The target is a Mur ligase C-terminal domain-containing protein from Aerophobetes bacterium.

Target sequence: MRKFEGEEVVVSRDEISFTGSHNLENILSAIAIASLYRLEREAVREALLEFKGLPHRCEPVARIRGVDFINDSKATNEGAVKSCLESIVQPIILIMGGKDKGANFFYLRNAIKERVKRVILLGEAKRVIKAQLNTICPLSEVENMRDAVTEAFNKAQKGDCVLLSPACASFDQFKNYEERGEVFKEEVRKLDS

Starting binder: MSRSERRRDKHKRMVKNILSLVFLLQEYIDLAKSGYPGAEDGMRETLKEIIETIKELIKVIKE

A model of the two together, with the target as the first chain:
Amino acid sequence: MRKFEGEEVVVSRDEISFTGSHNLENILSAIAIASLYRLEREAVREALLEFKGLPHRCEPVARIRGVDFINDSKATNEGAVKSCLESIVQPIILIMGGKDKGANFFYLRNAIKERVKRVILLGEAKRVIKAQLNTICPLSEVENMRDAVTEAFNKAQKGDCVLLSPACASFDQFKNYEERGEVFKEEVRKLDS
Amino acid sequence: MSRSERRRDKHKRMVKNILSLVFLLQEYIDLAKSGYPGAEDGMRETLKEIIETIKELIKVIKE
């Protein structure tokens, strides 16, 4: 099917800014929910056309001097981090850390060894992450998100990706993962001023 | 903005939220099937957010 279902909502697949496995099913589910609750047809159409993917989940932020910045603040566990790492083809500078909740950071060792040039650590879990990953790749320790972004950019080369994918809850330094992600994006935007 | 433009913008934001939650739930389902640690917790958290979103939708309809 080359067009989305709905007699009164006509959006072709090539008008949607993203693709992938299950995307059509997910879009149809969202349309069905919106229709069930009688949301306006044009609002549904506009939302579909403007949707750029999940906020704070492997979310592209910027490209600055050839370096891509990706916000994955929603990744509060090691499995989510591994998933995002596997989706990125560029060499990665990874920002990790937060509240230690007993995650097994060593689970990530092979993905990090294969894809990550350096891990930048912040938050309460710095020591635990360092202990588990110290022999896997170079590490930097910082105290806040501003320093994390600055250090990551200083170590990055054209073609690299700076990724915030913490593997940790955020409440040691932030109200929630949304705030952590917004602070990361704000600090990234300051690099381009 | 006119009243109708504000209503459309509100509905648009609700649809974007629904989209985000549907995509996130599917992602955690896929991760759980692959045995990724923490995926089941991610599913549970996402389902709670969906339930809260439905409650808000019901309130909007009743008004």
């Amino acid at each position: 099917m080359r067009k989305f279902e709905g007699e009164e909502v006509v959006v072709s697949r090539d008008e949607i800014s993203f693709t992938g496995s299950h995307n059509l099913e997910n879009i149809l589910s969202a349309i069905a929910i919106a229709s069930l609750y009688r949301l306006e047809r044009e609002a549904v159409r506009e939302a579909l056309l403007e949707f750029k993917g999940l906020p704070h989940r492997c979310e592209p932020v910027a490209r600055i001097r050839g370096v891509d910045f990706i916000n994955d603040s929603k990744a509060t566990n090691e499995g989510a981090v591994k998933s995002c790492l596997e989706s990125i083809v560029q060499p990665i500078i990874l920002i990790m850390g937060g509240k230690d909740k007993g995650a097994n950071f060593f689970y990530l060792r092979n993905a990090i060894k294969e894809r990550v040039k350096r891990v930048i650590l912040l938050g309460e879990a710095k020591r635990v992450i360092k202990a588990q990953l110290n022999t896997i790749c170079p590490l930097s320790e910082v105290e806040n998100m501003r320093d994390a972004v600055t250090e990551a950019f200083n170590k990055a080369q054209k073609g690299d990706c700076v990724l915030l994918s913490p593997a940790c809850a955020s409440f040691d330094q932030f109200k929630n993962y949304e705030e952590r992600g917004e602070v990361f994006k704000e600090e990234v935007r300051k690099l381009d001023s | 903005m006119s009243r109708s433009e504000r209503r459309r913008d509100k509905h648009k934001r609700m649809v974007k939220n629904i989209l985000s939650l549907v995509f996130l739930l599917q992602e955690y389902i896929d991760l759980a099937k692959s045995g990724y640690p923490g995926a089941e917790d991610g599913m549970r958290e996402t389902l709670k957010e969906i339930i809260e979103t439905i409650k808000e939708l019901i309130k909007v309809i009743k008004e």

All structures and outcomes here are computed predictions, and none has been tested experimentally.

What is the predicted binding outcome of Tyr28→Trp/Tyr36→His/Glu45→Asp/Leu57→Ala in the starting binder?

Result: A large reduction, with no reliable pose. The binder's loop residue Tyr36 originally hydrogen-bonds to target Glu86, and Leu57, on its second helix, rests against target Tyr37 and Leu39. Smaller side chains may fall short of these partners, though Tyr28 and Glu45, which have little target contact, could also matter. The starting binder remains the working design.

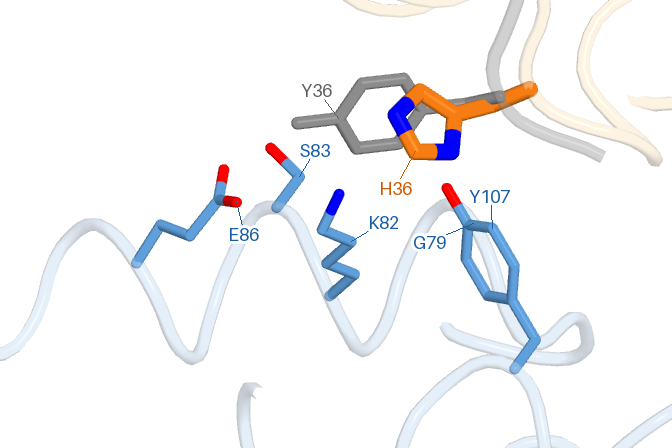
Tyr36→His overlaid on the earlier pose near target Lys82, Ser83 and Glu86, with the old side chain gray, the new one orange and target residues blue. Throughout, dashed lines are the polar contacts of just the one model drawn; the discussion ignores those that don't recur across predictions.

Does Glu27→Lys leave predicted binding increased, decreased or unchanged?

Result: Decreased. Glu27, on the binder's first helix, forms a salt bridge with target Arg57. Lysine would bring two positive charges together, which plausibly explains why the variant finds no dependable placement. Glutamate stays.

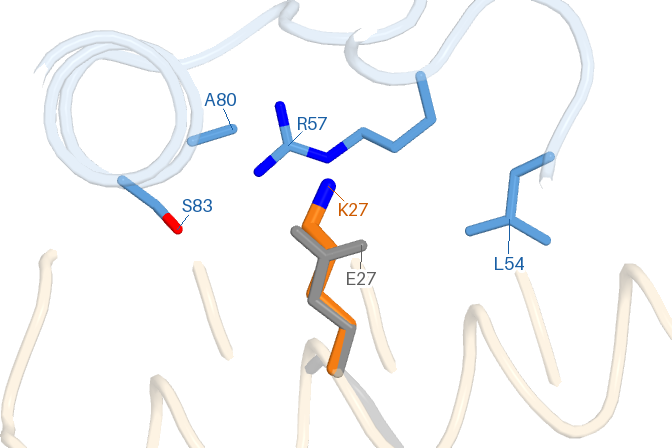
Glu27→Lys overlaid on the earlier pose, with target Leu54 and Arg57.

What would you expect from Lys16→Pro/Gln26→Ala/Leu57→Glu/Ile58→Val?

Result: Expect much weaker binding, and an uncertain pose. In the working design, Lys16 pairs with target Glu50, Gln26 lies against target His22 and Asn26, and Ile58 grazes target Tyr37. Proline removes a charge and tends to disrupt a helix, while Glu57 would put a charge beside target Leu39. Either could hurt, but neither is tested alone, and the variant is dropped.

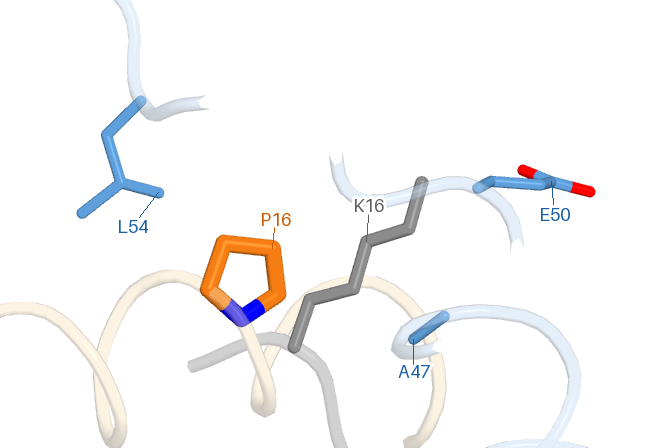
Lys16→Pro with target Ala47, Glu50 and Leu54.

Is predicted binding lower or higher after Arg8→Trp?

Result: Lower. Early in the binder's first helix, Arg8 lies over target Glu42 and Ala43 and makes a salt bridge to target Glu46. With tryptophan, the complex no longer settles convincingly. This acidic patch seems to suit a flexible, positive side chain better than a bulky neutral ring, so arginine is retained.

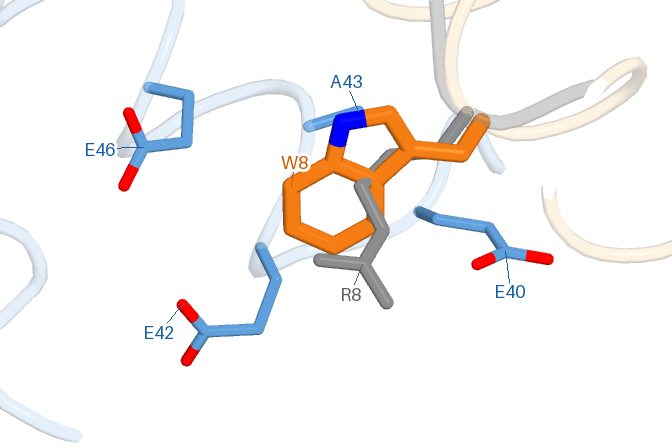
Arg8→Trp with target Glu40, Glu42, Ala43 and Glu46.

Is the binder predicted to improve with Arg8→Tyr/Lys12→Arg/Leu19→Met/Leu57→Tyr?

Result: It appears not; modelled binding worsens sharply, leaving the pose unresolved. The binder's Lys12 bridges target Glu46 and Glu50, and its Leu19 nestles among target Ile27, Ala30, Leu48 and Phe51. Arginine and methionine preserve the general chemistry of those positions but alter their shape, while Tyr8 gives up a positive charge and Tyr57 adds bulk. Their effects cannot be separated, and none is kept.

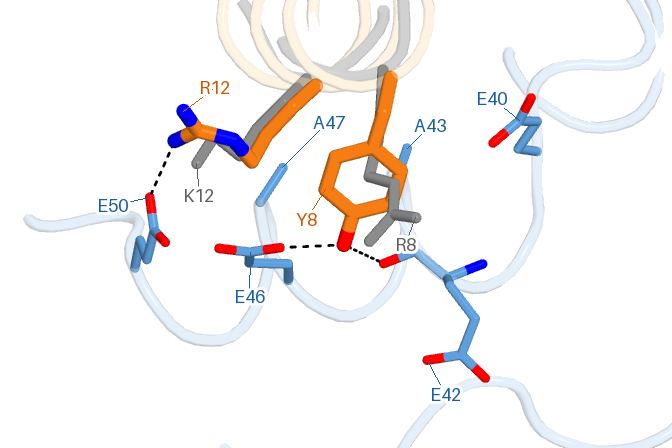
Lys12→Arg/Arg8→Tyr with target Glu42, Ala43, Glu46 and Glu50.

Would swapping the working design for the Val15→Ile/Tyr36→Phe/Glu49→Thr/Leu57→Tyr variant improve predicted binding?

Result: No, it is a major setback, without a trustworthy pose. The binder's Val15 fits against target Leu39, Val44 and Ala47, where isoleucine would need more room. Phe36 lacks the hydroxyl for a hydrogen bond to target Glu86, and Thr49 cannot keep the salt bridge to target Lys74. With several possible causes of the loss, the whole set is left behind.

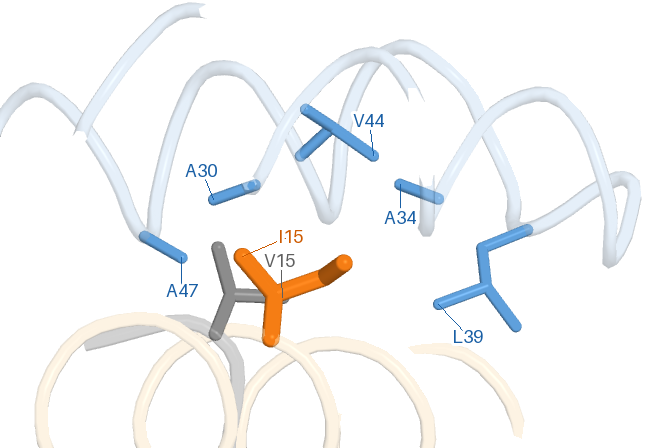
Val15→Ile with target Ala30, Ala34, Leu39, Val44 and Ala47.

What is the predicted binding outcome of Val15→Ile alone?

Result: A large reduction. Just one added carbon leaves the binder's position on the target uncertain. Both side chains are hydrophobic and branch near the backbone, so the likely issue is size: the space between target Leu39, Val44 and Ala47 seems already filled by valine, which stays. This change could by itself account for the previous variant's loss.

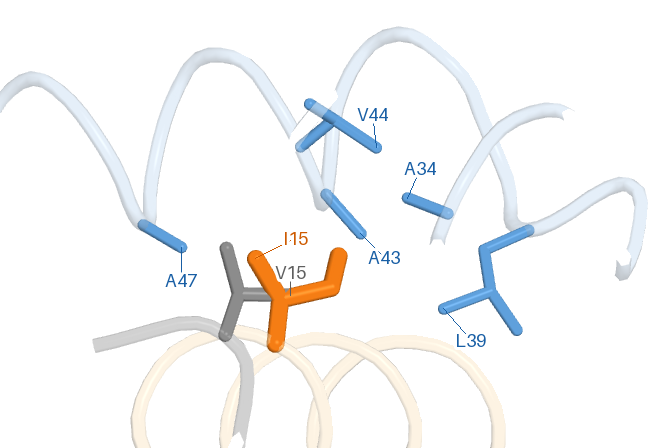
Val15→Ile with target Leu39, Ala43, Val44 and Ala47.

Would you class predicted binding after Leu19→Ile/Phe23→Tyr/Glu27→Lys/Ile58→Val as increased, decreased or unchanged?

Result: Greatly decreased, and no clear arrangement emerges. The binder's Phe23 sits among target Phe18, Ile27, Phe51 and Leu54, with target Asn23 and Asn26 alongside. A tyrosine hydroxyl might crowd that site, and isoleucine would reshape the neighboring contact at binder position 19. Lys27 is already unfavorable alone, so the other changes cannot be judged individually. The working design stands.

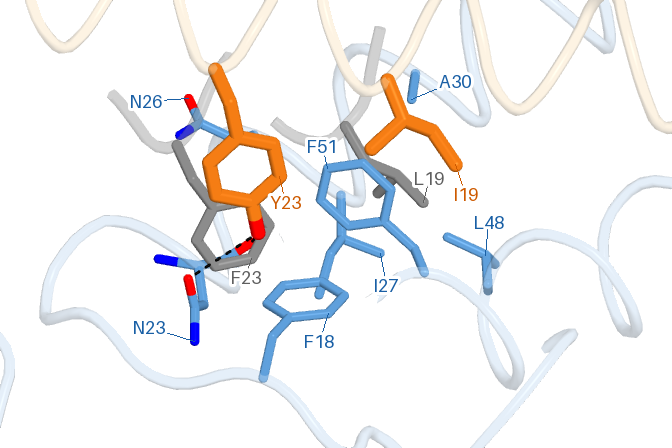
Phe23→Tyr/Leu19→Ile with target Phe18, Ile27, Ala30, Leu48 and Phe51.

What would you expect if His11→Asn were applied to the binder?

Result: Expect far weaker binding. His11, on the first helix, leans on target Leu39 and Glu40 and hydrogen-bonds to the backbone of the latter. The asparagine variant has no well-defined pose. Although asparagine can form hydrogen bonds, it probably cannot reproduce the ring's combination of reach and packing. Histidine remains.

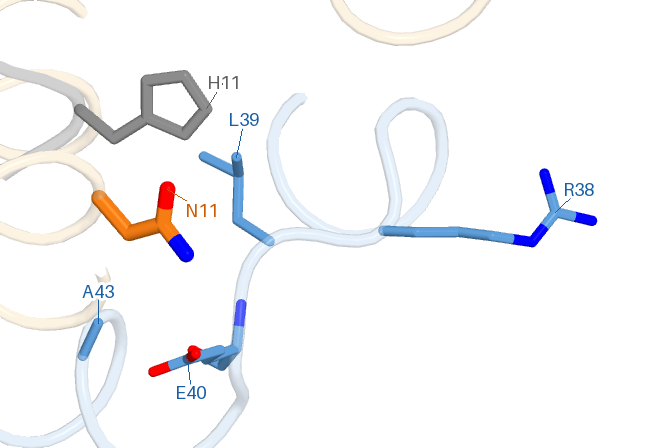
His11→Asn with target Arg38, Leu39, Glu40 and Ala43.

Is modelled binding lower or higher after His11→Phe/Glu27→Asp/Tyr36→Arg/Pro37→Ile?

Result: Much lower, with the placement in doubt. Phe11 offers a ring without histidine's hydrogen bonding, and Asp27 has less reach toward target Arg57. The other changes rework the binder's loop, where Tyr36 meets target Gly79, Lys82 and Ser83, and Pro37 touches target Glu78 and Tyr107 while making a backbone hydrogen bond to Gly79. No single cause is established, and the variant is set aside.

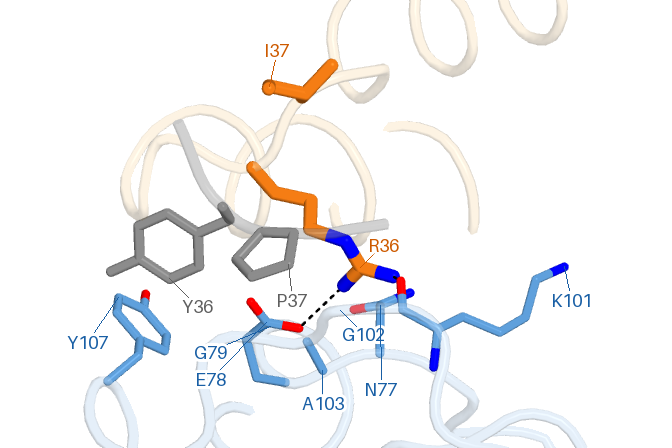
Tyr36→Arg/Pro37→Ile with target Glu78, Gly79, Lys101 and Tyr107.

Do the predictions show a better binder with Lys12→Tyr/Val22→Tyr/Asp30→His/Ile54→Leu?

Result: It appears not; predicted binding falls steeply and the pose becomes unreliable. Tyr12 cannot form lysine's salt bridges to target Glu46 and Glu50, and Tyr22 puts a large ring where valine meets target Asn26. These are likelier causes than the changes at binder Asp30 and Ile54, which only brush the target, but that is an inference. None is adopted.

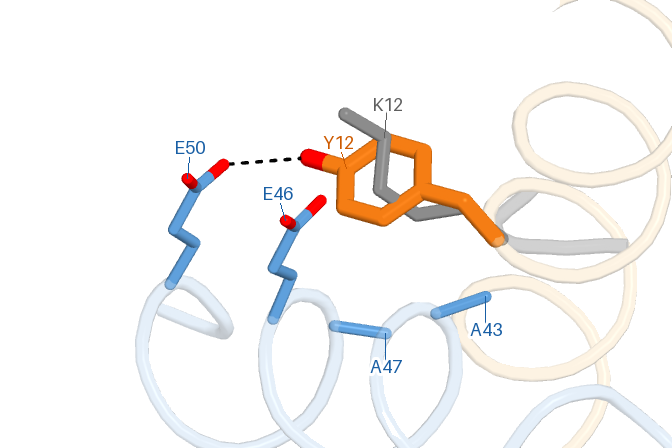
Lys12→Tyr with target Ala43, Glu46, Ala47 and Glu50.

Would replacing the working design with the His11→Arg/Val15→His/Ser20→Tyr/Tyr36→Glu variant help predicted binding?

Result: No, it is a severe setback, with no convincing pose. Binder positions 11 and 15, both against target Leu39, are already sensitive to milder changes, and histidine is bulkier and more polar than valine. Ser20 only skims target Phe51, Leu54 and Pro55. The variant is discarded, though it says little about Tyr20 or Glu36 individually.

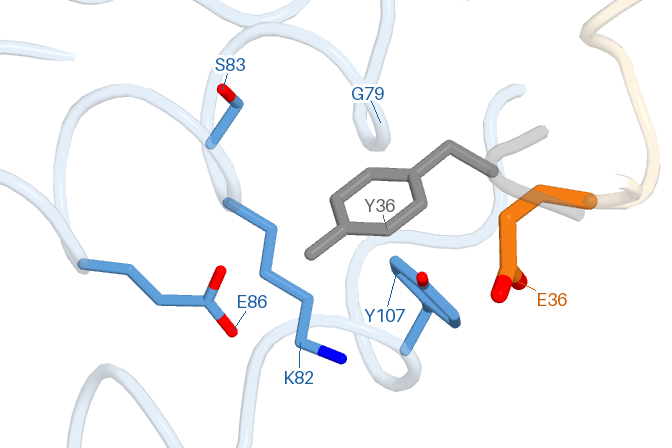
Tyr36→Glu overlaid on the earlier pose, with target Lys82, Ser83 and Glu86.

What is the computed binding outcome of Leu19→His?

Result: A large reduction. The binder's leucine occupies a hydrophobic hollow lined by target Ile27, Ala30, Leu48 and Phe51, whereas the histidine variant cannot be placed with confidence. A rigid, polar ring probably fits poorly there and finds few hydrogen-bond partners. Leucine is kept.

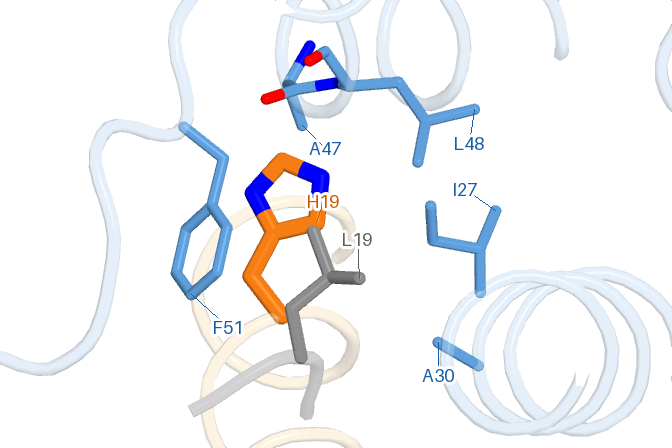
Leu19→His overlaid on the earlier pose, with target Ile27, Ala30, Leu48 and Phe51.

Is predicted binding increased, decreased or unchanged by Ile58→Glu?

Result: Increased. Near the end of the binder's second helix, both isoleucine and glutamate merely graze target Tyr37, so the contacts do not explain the gain. A charged side chain may simply suit this peripheral position. The variant becomes the working design, in which binder Leu31 and Tyr36 no longer make steady target contacts.

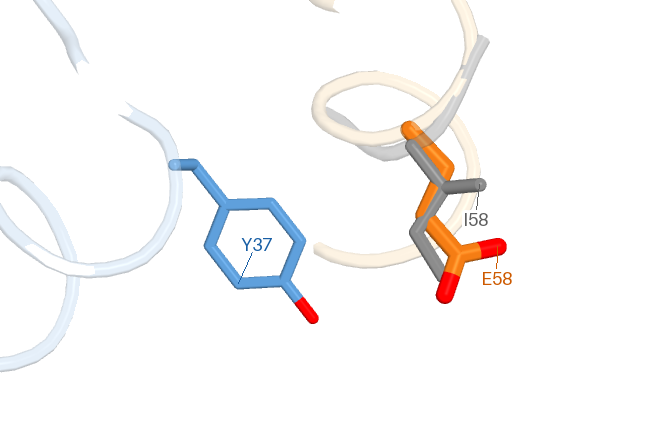
Ile58→Glu beside target Tyr37, with the old binder overlaid on the new pose.

What would you expect from adding Leu57→Tyr to this working design?

Result: Expect weaker binding. Leucine packs against target Tyr37 and Leu39, while tyrosine holds no consistent contact with the target. Binder Leu31 regains its contact with target Ser83, evidently without making up the loss. The larger ring seems unable to take leucine's place on this hydrophobic patch, so Leu57 stays.

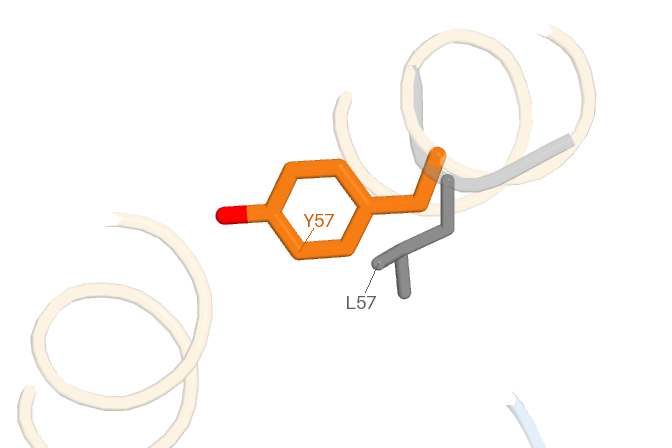
Leu57→Tyr with the old binder overlaid on the new pose and no target residue close enough to draw.

Is predicted binding lower or higher after Ser20→Arg/Leu31→Asp/Tyr36→Glu/Ile61→Trp?

Result: Higher. Two binder positions that lacked steady contacts gain polar partners: Asp31 forms a salt bridge with target Lys74, and Glu36 hydrogen-bonds to target Thr76 and Asn77. Trp61 keeps isoleucine's contact with target Tyr37 and extends to target Arg38. Arg20, like serine, only skims target Phe51 and Leu54.

The new contacts plausibly contribute, but no one change can take the credit. Glu36 also appears in an earlier, much poorer variant, which suggests that its companions matter. All four changes enter the working design.

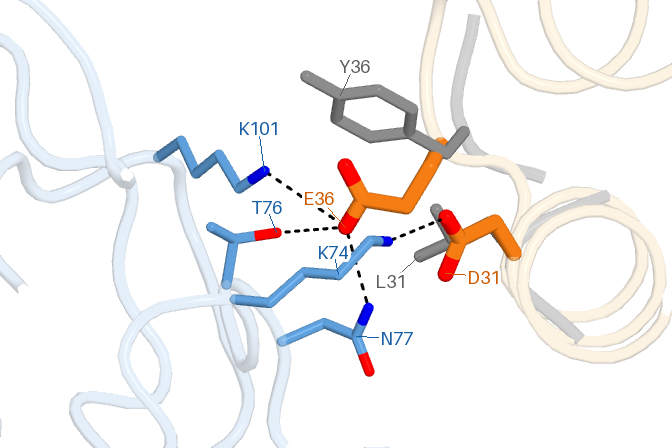
Tyr36→Glu/Leu31→Asp with target Lys74, Thr76, Asn77 and Lys101, the old binder overlaid on the new pose.

Is the binder predicted to benefit from Ser34→Phe?

Result: It appears so, and by a wide margin. At the end of the binder's first helix, serine hardly reaches target Asn77. Phenylalanine lies against target Asn77, Glu78, Gly79 and Tyr107, probably covering surface that the small side chain leaves open. Nearby, binder Asp31 trades its salt bridge with target Lys74 for a hydrogen bond to Asn77, suggesting that the bridge is dispensable. Phe34 is carried forward.

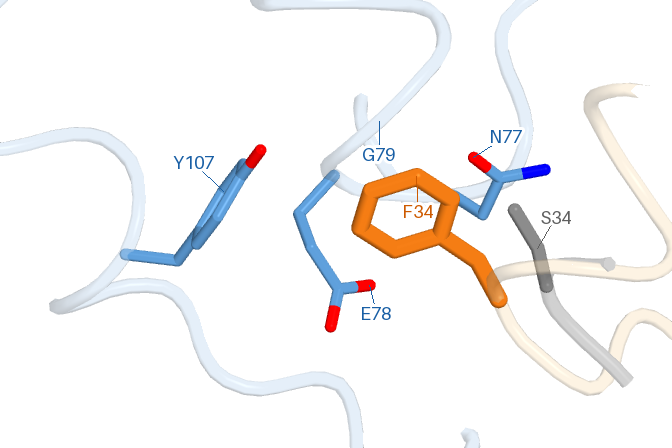
Ser34→Phe with target Asn77, Glu78, Gly79 and Tyr107.

Would swapping the working design for the Pro37→Leu variant improve predicted binding?

Result: No, it is a lateral move. The binder's loop proline now only brushes target Lys101, and leucine has no lasting target contact. With so little interaction at stake, the similar outcome is understandable. Proline stays.

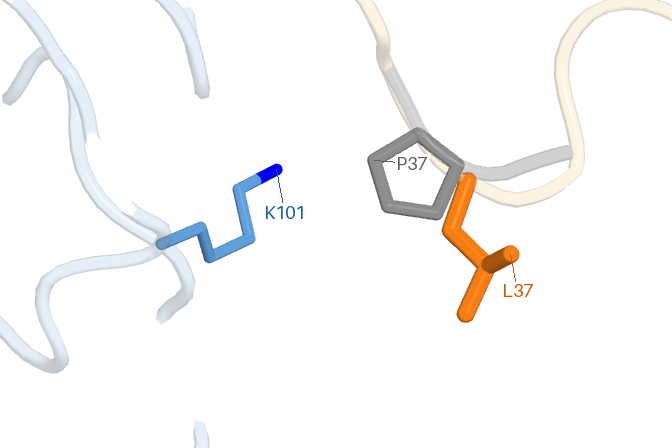
Pro37→Leu beside target Lys101.

The best design overall carries Ser20→Arg/Leu31→Asp/Ser34→Phe/Tyr36→Glu/Ile58→Glu/Ile61→Trp. It has a confidently modelled interface and is predicted to bind far better than the starting binder.

Final binder: MSRSERRRDKHKRMVKNILRLVFLLQEYIDDAKFGEPGAEDGMRETLKEIIETIKELEKVWKE

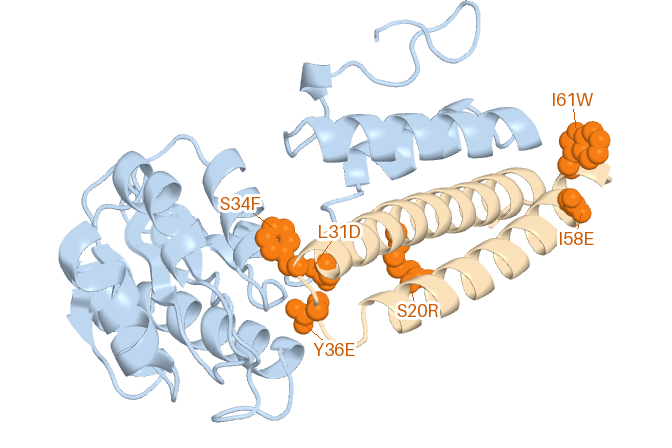
The whole final complex, with the target pale blue, the binder pale orange and side chains that differ from the start as orange spheres.

For this target, the predictions favor a closely fitted hydrophobic face on the binder's first helix: small Val15 against target Leu39, Val44 and Ala47, aliphatic Leu19 against target Ile27 and Leu48, and aromatic Phe23 against target Phe18 and Phe51. His11 adds packing and a hydrogen bond to the backbone of target Glu40. Around this core, they favor complementary charges, with binder Arg8, Lys12 and Lys16 facing the acidic stretch from target Glu42 to Glu50, and binder Glu27 paired with target Arg57.

The clearest predicted gain from a single change comes from an aromatic ring at binder position 34, beside target Gly79 and Tyr107. Acidic Asp31 and Glu36 suit the polar surface around target Asn77, with Glu36 also reaching target Lys101 in the final design, though their support comes from a combined variant. On the second helix, Leu57, Glu58 and Trp61 gather around target Tyr37.

The predictions argue against extra bulk at binder positions 15 and 57, a polar ring at 19, asparagine at 11, tryptophan in place of the charge at 8, and a positive charge at 27. They favor preserving the core and building contacts at its edges.